# A helical minibinder for an Acinetobacter phage capsid protein

The starting design is a 93-residue, four-helix minibinder that lays its third helix across a largely hydrophobic face of its target, a phage capsid protein from Acinetobacter.

Starting design: MEKLAKKLYKIRKKIGMEFPDFQYKIMQKMAKNPSGKEILKIYFEIFLAMQLQYILYKNDDDDDDDDEDEEIKEELKELKKELKEIIEEEEKQ

Target: MEILKRYQVTVVGTPPLGIATAQSDIDLICSYPIEQENHLIETLKLFQTYKAWCIERSYFERDTWICRFEYCAWSIEIFCSTTPIHQQAGFQHFYVEHRILDLANDQFKQEIIRLKQKDIKTEPAFAQILALDGDPYTKLSQLYEADDCVLIQLLQCQGYLD

The predicted pose of the binder on its target:
């Protein structure tokens, strides 16, 4: 049996990174086998008794479903795609952001939180502090392949290493 | 909650989730503080519900007597019970 014949589900986003604000959601990403699309939709209906439950197909990608609901005072989002987890933008941004936070000093983390409290999104906040020119989401995805020495240099140049 | 996160990470590997070990480190760090524990509980509840539903649905469509799926199903049920016990214990405090 192929490993991709089962749902792969993990948590991403700002709460596991320790940079959540009061407005943050709990974000999950899911990879599902294309032949199981109807089963996935039925599985997402397990949560339909929760407040504000909805399910929709993404405008941006074929075979992408988004489930949202409220649970324990959190807004929950489950982003489901046939793309393997490692190739999903949400995973790649999460991993890069984790690596940067793990290398950076506490001042970097506090500045990210400060920007997010001003309603700046996570990826734009990282790009702003690291002085990355261009589209923040593309730039952070490009850093997914970078060695730690590249990340350290970016942090050192902006003064966020101890 | 740290022991439950370890067991859940092991079951993730059995079902083919080959993630970098950094996620395990993140989950262990979350298990040590109150806000992180809340997020882990929510994730574990959703993960377990989705995996158990997948196995149920697969068995309806599959003629194969899959011993691996039955073993995984029993482990997921045990984890769900353990999670419920942790939640109940925390509500008593």
């Amino acid at each position: 049996m192929e490993i991709l014949k089962r749902y792969q589900v993990t948590v991403v986003g700002t709460p596991p990174l320790g940079i959540a604000t009061a407005q943050s959601d709990i974000d999950l990403i899911c990879s599902y086998p294309i032949e199981q699309e109807n089963h996935l939709i039925e599985t997402l209906k397990l949560f339909q008794t929760y407040k504000a439950w909805c399910i929709e197909r993404s405008y941006f990608e074929r075979d992408t479903w988004i489930c949202r609901f409220e649970y324990c005072a959190w807004s929950i989002e489950i982003f489901c795609s046939t793309t393997p987890i490692h190739q999903q933008a949400g995973f790649q941004h999460f991993y890069v952001e984790h690596r940067i936070l793990d290398l950076a000093n506490d001042q970097f983390k506090q500045e990210i939180i400060r920007l997010k409290q001003k309603d700046i999104k996570t990826e734009p906040a990282f790009a702003q502090i690291l002085a990355l020119d261009g589209d923040p989401y593309t730039k952070l995805s490009q850093l997914y392949e970078a060695d730690d020495c590249v990340l350290i240099q970016l942090l050192q140049c902006q003064g966020y290493l101890d | 909650m740290e022991k439950l996160a370890k067991k859940l990470y092991k079951i993730r590997k059995k079902i083919g989730m080959e993630f970098p070990d950094f996620q395990y480190k993140i989950m262990q760090k979350m298990a040590k503080n109150p806000s992180g524990k809340e997020i882990l509980k929510i994730y574990f509840e959703i993960f377990l519900a989705m995996q158990l539903q997948y196995i149920l649905y697969k068995n309806d469509d599959d003629d194969d007597d899959d011993d691996e799926d039955e073993e995984i199903k029993e482990e997921l049920k045990e984890l769900k019970k353990e999670l419920k016990e942790i939640i109940e214990e925390e509500e008593k405090q």

Binder Tyr43, Ile46 and Met50 form the centre of the interface, covering target Val9, Val11, Leu28 and Phe47. To one side, binder Phe22 on helix 2 meets an aromatic patch of target Phe91, Phe94, Tyr95 and His98. The far end of helix 3 lies near the target's N-terminal segment.

All structures and changes in binding here come from computation, not experiment. Mutations are always in the binder, and target residues are marked as such. Each variant is made from the running best and compared with it.

## Helix 3 and the loop before helix 2

The first variant is p.Ile39Ala + p.Ile42Val + p.Tyr54Phe. Ile39 touches target Pro15 and Ile26, Ile42 touches target Ile26, Tyr71 and Trp74, and Tyr54 hydrogen-bonds to the backbone of target Lys5. With these mutations, the binder is expected to bind more tightly, and it becomes the running best. The pose shifts: Ala39 meets target Trp74, Val42 keeps target Ile26 and Tyr71, and Phe54 rests against target Tyr7, Val9 and Thr43. Losing the hydroxyl may let the ring settle on a less polar surface, though the three effects cannot be separated.

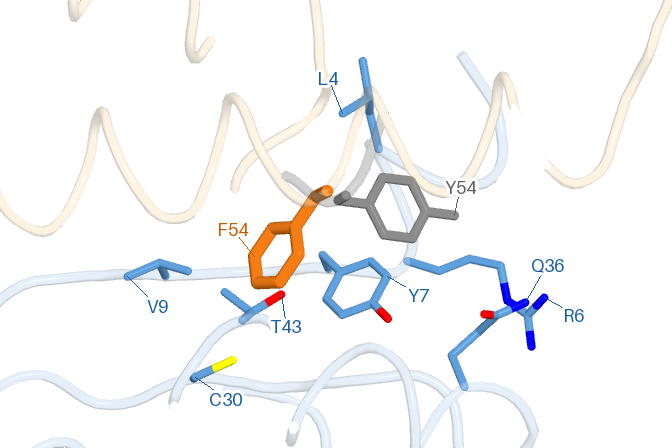
The p.Tyr54Phe site, with the old side chain gray, the new one orange, and target residues including Tyr7, Val9 and Thr43 blue. These views use one predicted model apiece and draw its polar contacts as dashes; the description keeps to bonds found in a majority of the models.

In p.Phe19Asp + p.Ala49Gly + p.Lys58Glu, the loop's Phe19 starts against target His86, Phe91 and Tyr95, Ala49 against target Phe47, and Lys58 against target Ile3. Calculations indicate that the combination disfavors complex formation. Asp19 only hydrogen-bonds to target His86, and the other new residues hardly reach the target. Lost packing is a likely cause, and glycine may also loosen the helix.

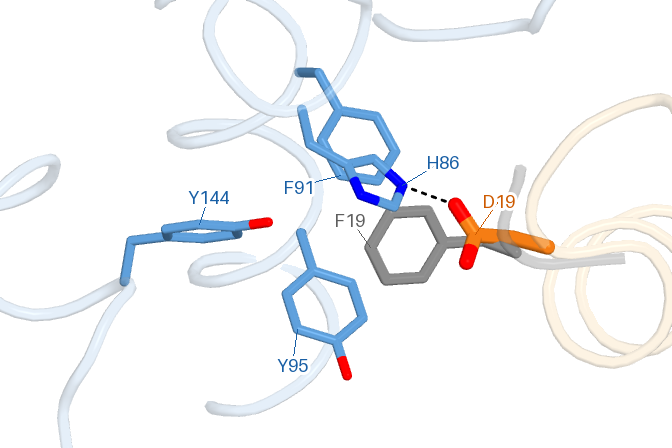
The p.Phe19Asp site with target His86, Phe91, Tyr95 and Tyr144.

Next comes p.Ile15Met + p.Tyr43Arg. Ile15 touches target Leu4, while Tyr43 lies among target Val11, Pro16, Ile26 and Leu28 and hydrogen-bonds to the backbone of target Val12 and Asp27. The pair is predicted to leave the binder binding far less tightly. No reliable bound structure emerges, plausibly because arginine brings a charge into a hydrophobic site fitted to a ring.

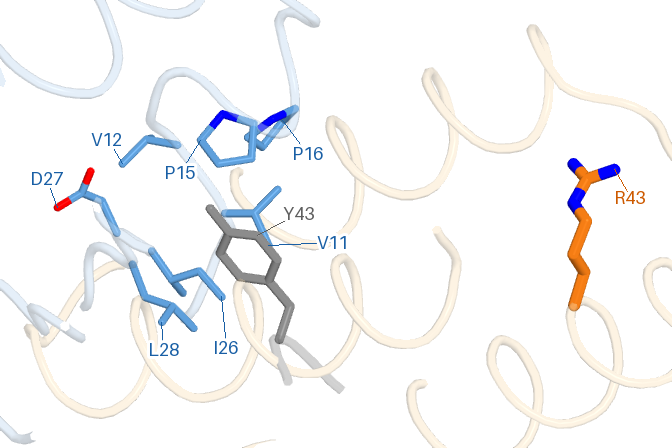
The p.Tyr43Arg mutation laid onto the earlier pose, with target Val11, Pro16, Ile26 and Leu28.

The variant p.Tyr43Asn + p.Phe54Trp + p.Lys58Gly replaces that same tyrosine, the ring beside target Tyr7, Val9 and Thr43, and the lysine on target Ile3. The binder is expected to bind less tightly. Asn43 retains only target Val11, Trp54 reaches target Tyr7, Pro33, Gln36, His39 and Leu40, and Gly58 makes no lasting contact. Asparagine probably leaves the tyrosine's site underfilled.

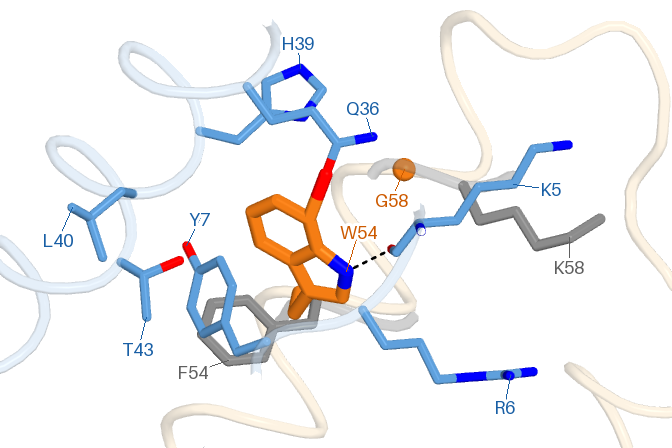
The p.Phe54Trp + p.Lys58Gly sites with target Tyr7, Gln36, His39 and Leu40.

## The central hydrophobic pocket

In p.Ile46Tyr + p.Gln53Leu, Ile46 starts in a pocket of target Leu28, Phe47, Phe69 and Ile76, and Gln53 lies along target Thr43 and Leu46. Predicted affinity shows a steep decline from the running best. The binder takes a different pose in which neither new residue holds a contact. Tyrosine may be too bulky for the pocket.

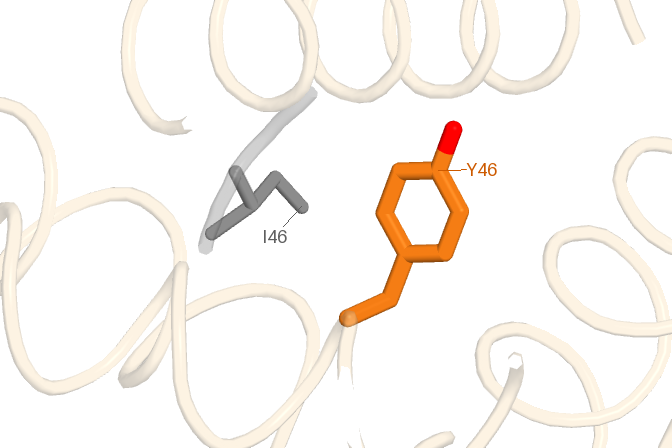
The p.Ile46Tyr site, with the old binder laid onto the new pose and no target residue near enough to draw.

The variant p.Lys25Val + p.Ile46Asp + p.Ile55Leu changes the same pocket residue, along with Lys25, which forms a salt bridge to target Asp102, and Ile55, which touches target Leu4. Calculations indicate that it strongly disfavors complex formation, and they settle on no dependable pose. The main suspect is Asp46, since burying a carboxylate among nonpolar side chains is costly.

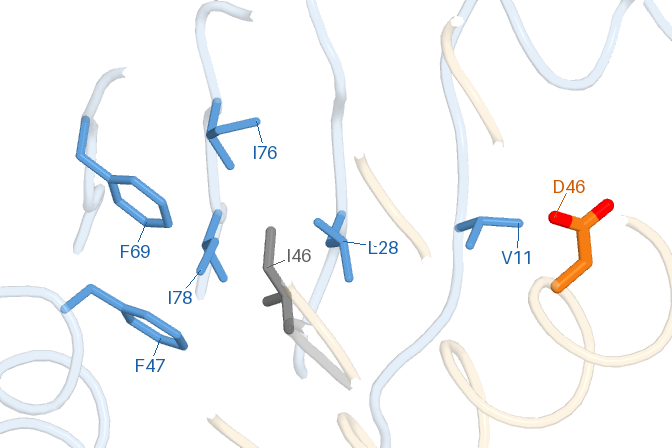
The p.Ile46Asp mutation laid onto the earlier pose, with target Leu28, Phe47, Phe69 and Ile76.

In p.Ile46Lys + p.Phe47Glu + p.Asp66Glu, the pocket isoleucine changes together with binder Phe47, which rests on target Val9, and Asp66, which has no stable partner. The set is predicted to leave binding much weaker. Again the binder cannot be placed with confidence. The central surface seems to reject charge of either sign, although no variant tests one charge alone.

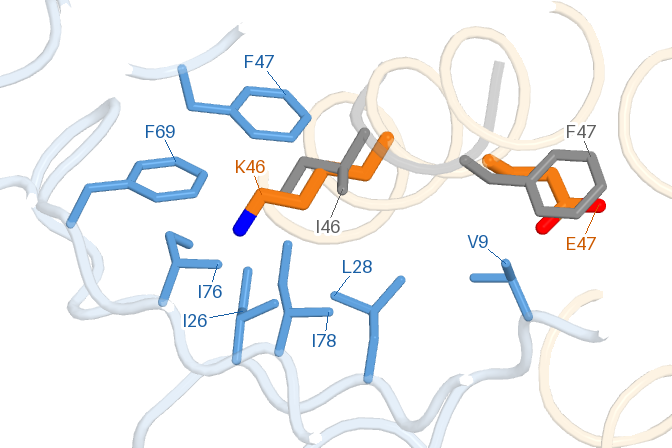
The p.Ile46Lys + p.Phe47Glu mutations laid onto the earlier pose, with target Val9, Leu28, Phe47 and Phe69.

## Helix 2 and the aromatic patch

The next variant is p.Phe22Ser + p.Val42Met + p.Asp69Leu. Phe22 spans the aromatic patch, Val42 touches target Ile26 and Tyr71, and Asp69 hydrogen-bonds to the backbone of target Met1. With these mutations, the binder is expected to bind far less tightly. Ser22 only grazes target Tyr95 and His98, whereas Met42 keeps the valine's partners and Leu69 finds target Leu4. Losing the ring probably matters most, though binder Arg12 and Glu18 also lose hydrogen bonds.

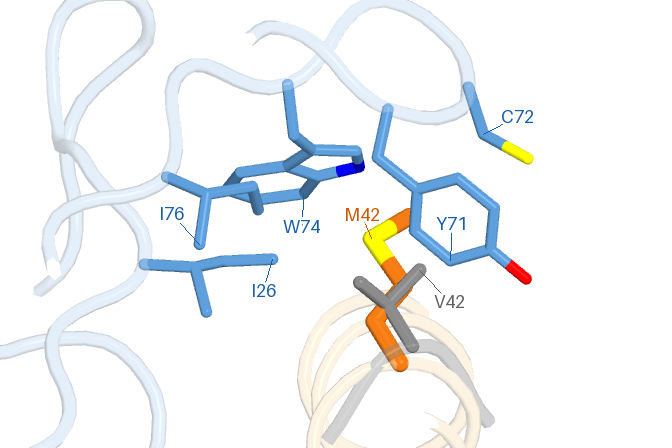
The p.Val42Met site with target Ile26, Tyr71 and Trp74.

The pair p.Phe22Tyr + p.Lys25Tyr alters the ring on that patch and the lysine paired with target Asp102. Predicted affinity declines from the running best. Tyr22 keeps the packing and adds a hydrogen bond to target His98, which Tyr25 also touches. These gains may not repay the lost salt bridge or the cost of partly burying a hydroxyl.

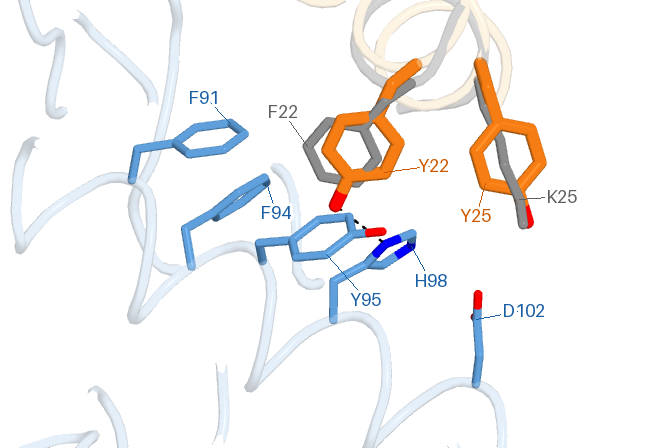
The p.Phe22Tyr + p.Lys25Tyr sites with target Phe91, Phe94, Tyr95, His98 and Asp102.

## Along the target's first strand and neighboring helix

In p.Arg12Ser + p.Phe54His, Arg12 initially hydrogen-bonds to the backbone of target Val9, and Phe54 touches target Tyr7, Val9 and Thr43. Calculations indicate that the pair disfavors complex formation. The pose shifts, Ser12 loses contact, and His54 hydrogen-bonds to target Gln36 and the backbone of target Lys5. This echoes the original Tyr54 and suggests that polar rings here encourage a less favorable seating.

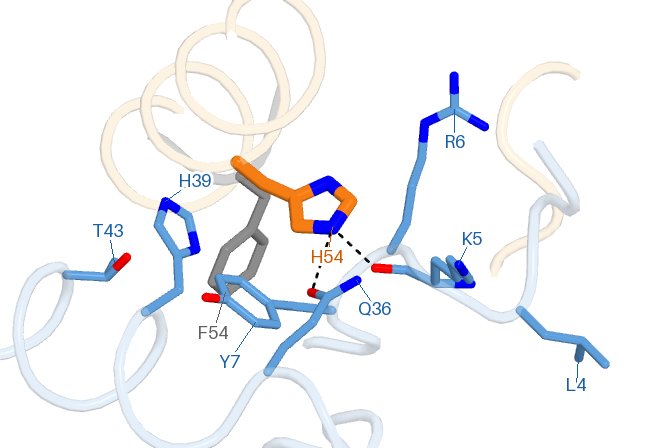
The p.Phe54His site with target Lys5, Arg6, Tyr7 and Gln36.

The variant p.Phe47Met + p.Tyr57Leu replaces rings that touch target Val9 and His39, respectively. It is predicted to leave the binder binding more tightly, and becomes the running best. Met47 lies against target Val11 and Leu28, and Leu57 against target His39 and Glu42. Flexible methionine may follow the central surface better than a rigid ring, but either mutation could be responsible.

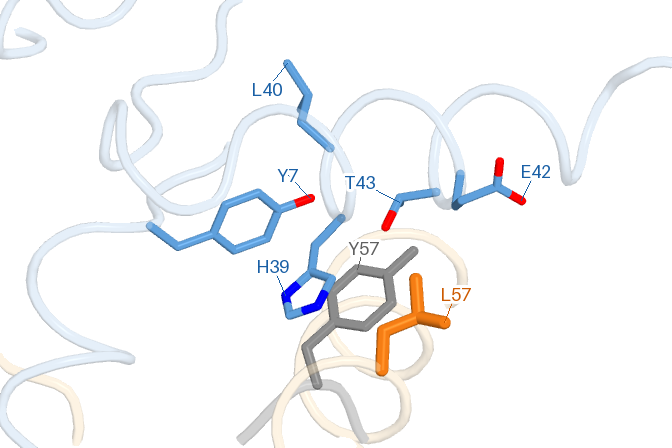
The p.Tyr57Leu site with target His39, Glu42 and Thr43.

## The loop before helix 2 and the interface rim

In p.Ile15Leu + p.Phe19Met, Ile15 starts on target Leu4, and Phe19 on target His86, Phe91 and Tyr95. The binder is expected to bind far less tightly. Leu15 merely brushes target Lys5, Met19 has no steady partner, and neighboring binder Glu18 loses hydrogen bonds to target Gln8 and His86. The phenyl ring may help hold the whole loop in place.

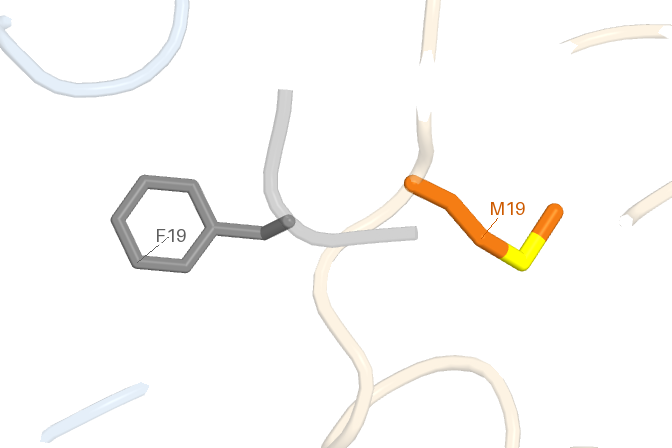
The p.Phe19Met site, with the old binder laid onto the new pose and no target residue within drawing range.

The pair p.Gln53Lys + p.Lys58Val changes the glutamine along target Thr43 and Leu46 and the lysine on target Ile3. Predicted affinity shows no real departure from the running best, which is retained. Both new residues keep those partners, suggesting that these contacts need only some side-chain carbon.

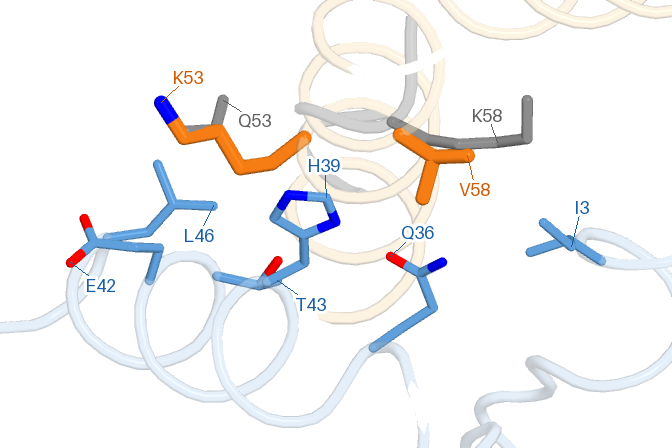
The p.Gln53Lys + p.Lys58Val sites with target Ile3, Thr43 and Leu46.

In p.Phe19Met + p.Gly36Ala + p.Gln53Lys, Phe19 and Gln53 start with the contacts just described, while Gly36 has no stable one. Calculations indicate that the set disfavors complex formation. Met19 again disengages, Ala36 stays free, and Lys53 keeps target Thr43 and Leu46. Since the preceding variant tolerates Lys53, Met19 is the likeliest cause.

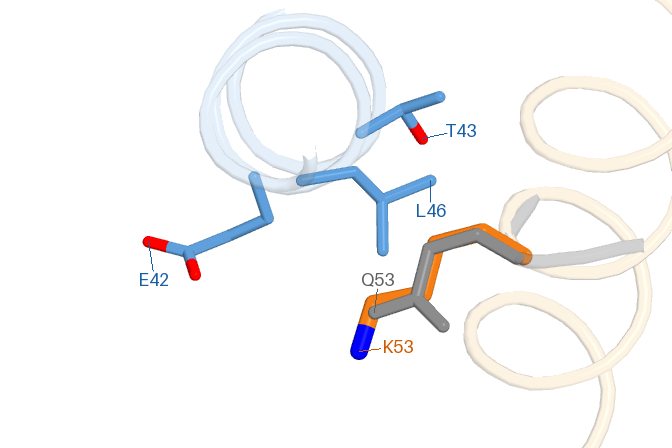
The p.Gln53Lys site with target Glu42, Thr43 and Leu46.

In p.Ile15Leu + p.Met17Asp + p.Ala49Met, Ile15 starts on target Leu4, Met17 on target Gln8 and Thr10, and Ala49 on target Phe47. The set is predicted to leave binding about as tight, and is not carried forward. Leu15 makes only glancing contact, Asp17 keeps target Gln8, and Met49 covers target Leu46 and Phe47. Small gains and losses may cancel.

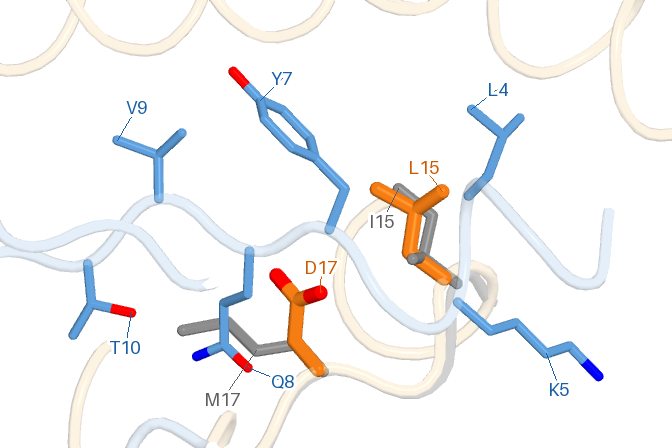
The p.Met17Asp + p.Ile15Leu sites with target Leu4, Lys5, Gln8 and Thr10.

The variant p.Phe19Met + p.Ile55Asn + p.Asp62Ala changes the ring on target His86, Phe91 and Tyr95, the isoleucine on target Leu4, and an aspartate with no steady partner. The binder is expected to bind less tightly. Asn55 scarcely reaches target Leu4, and neither Met19 nor Ala62 holds a contact. The recurring loss of loop contacts again points to the missing ring.

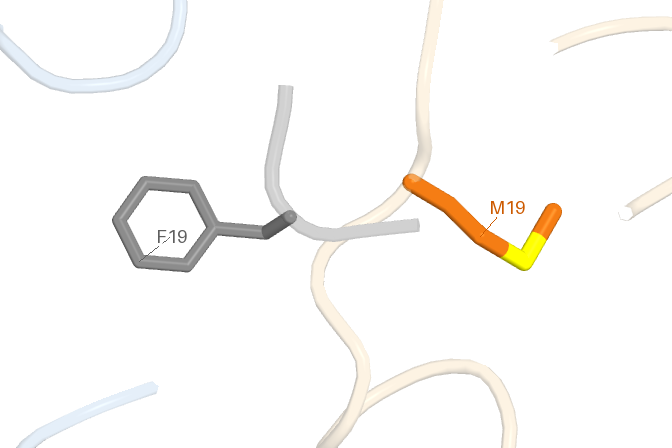
The p.Phe19Met site, shown with the old binder on the new pose and no target residue close enough to include.

## The whole interface

The best design overall carries p.Ile39Ala + p.Ile42Val + p.Phe47Met + p.Tyr54Phe + p.Tyr57Leu. It is predicted to bind far more tightly than the starting design, with a confidently modelled interface.

Final design: MEKLAKKLYKIRKKIGMEFPDFQYKIMQKMAKNPSGKEALKVYFEIMLAMQLQFILLKNDDDDDDDDEDEEIKEELKELKKELKEIIEEEEKQ

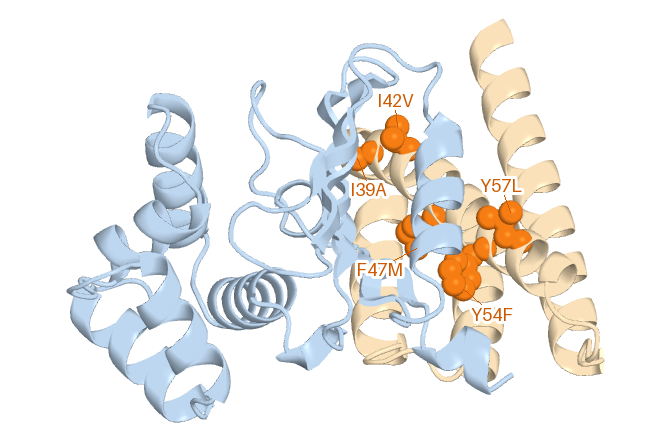
The final complex, with the target pale blue, the binder pale orange, and side chains that differ from the start as orange spheres.

Because every variant combines mutations, the preferences at single positions are inferences. At the centre, the predictions favor uncharged side chains that fit closely: aliphatic Ile46 in the pocket, flexible Met47 and Met50 beside it, and Tyr43 providing both ring packing and hydrogen bonds to the target backbone. Elsewhere on helix 3, they favor phenylalanine at 54 and the smaller Ala39, Val42 and Leu57.

At the aromatic patch, they favor phenylalanine at binder positions 19 and 22, supported by Glu18 bonding to target His86 and Lys25 pairing with target Asp102. Binder positions 17, 49, 53 and 58 accept some substitutions that preserve contact.

The predictions argue against charge at binder positions 43, 46 and 47, a bulky ring at 46, and removing the rings at 19, 22 or 43. On this target, a new hydrogen bond appears to be a poor trade for well-fitted hydrophobic packing.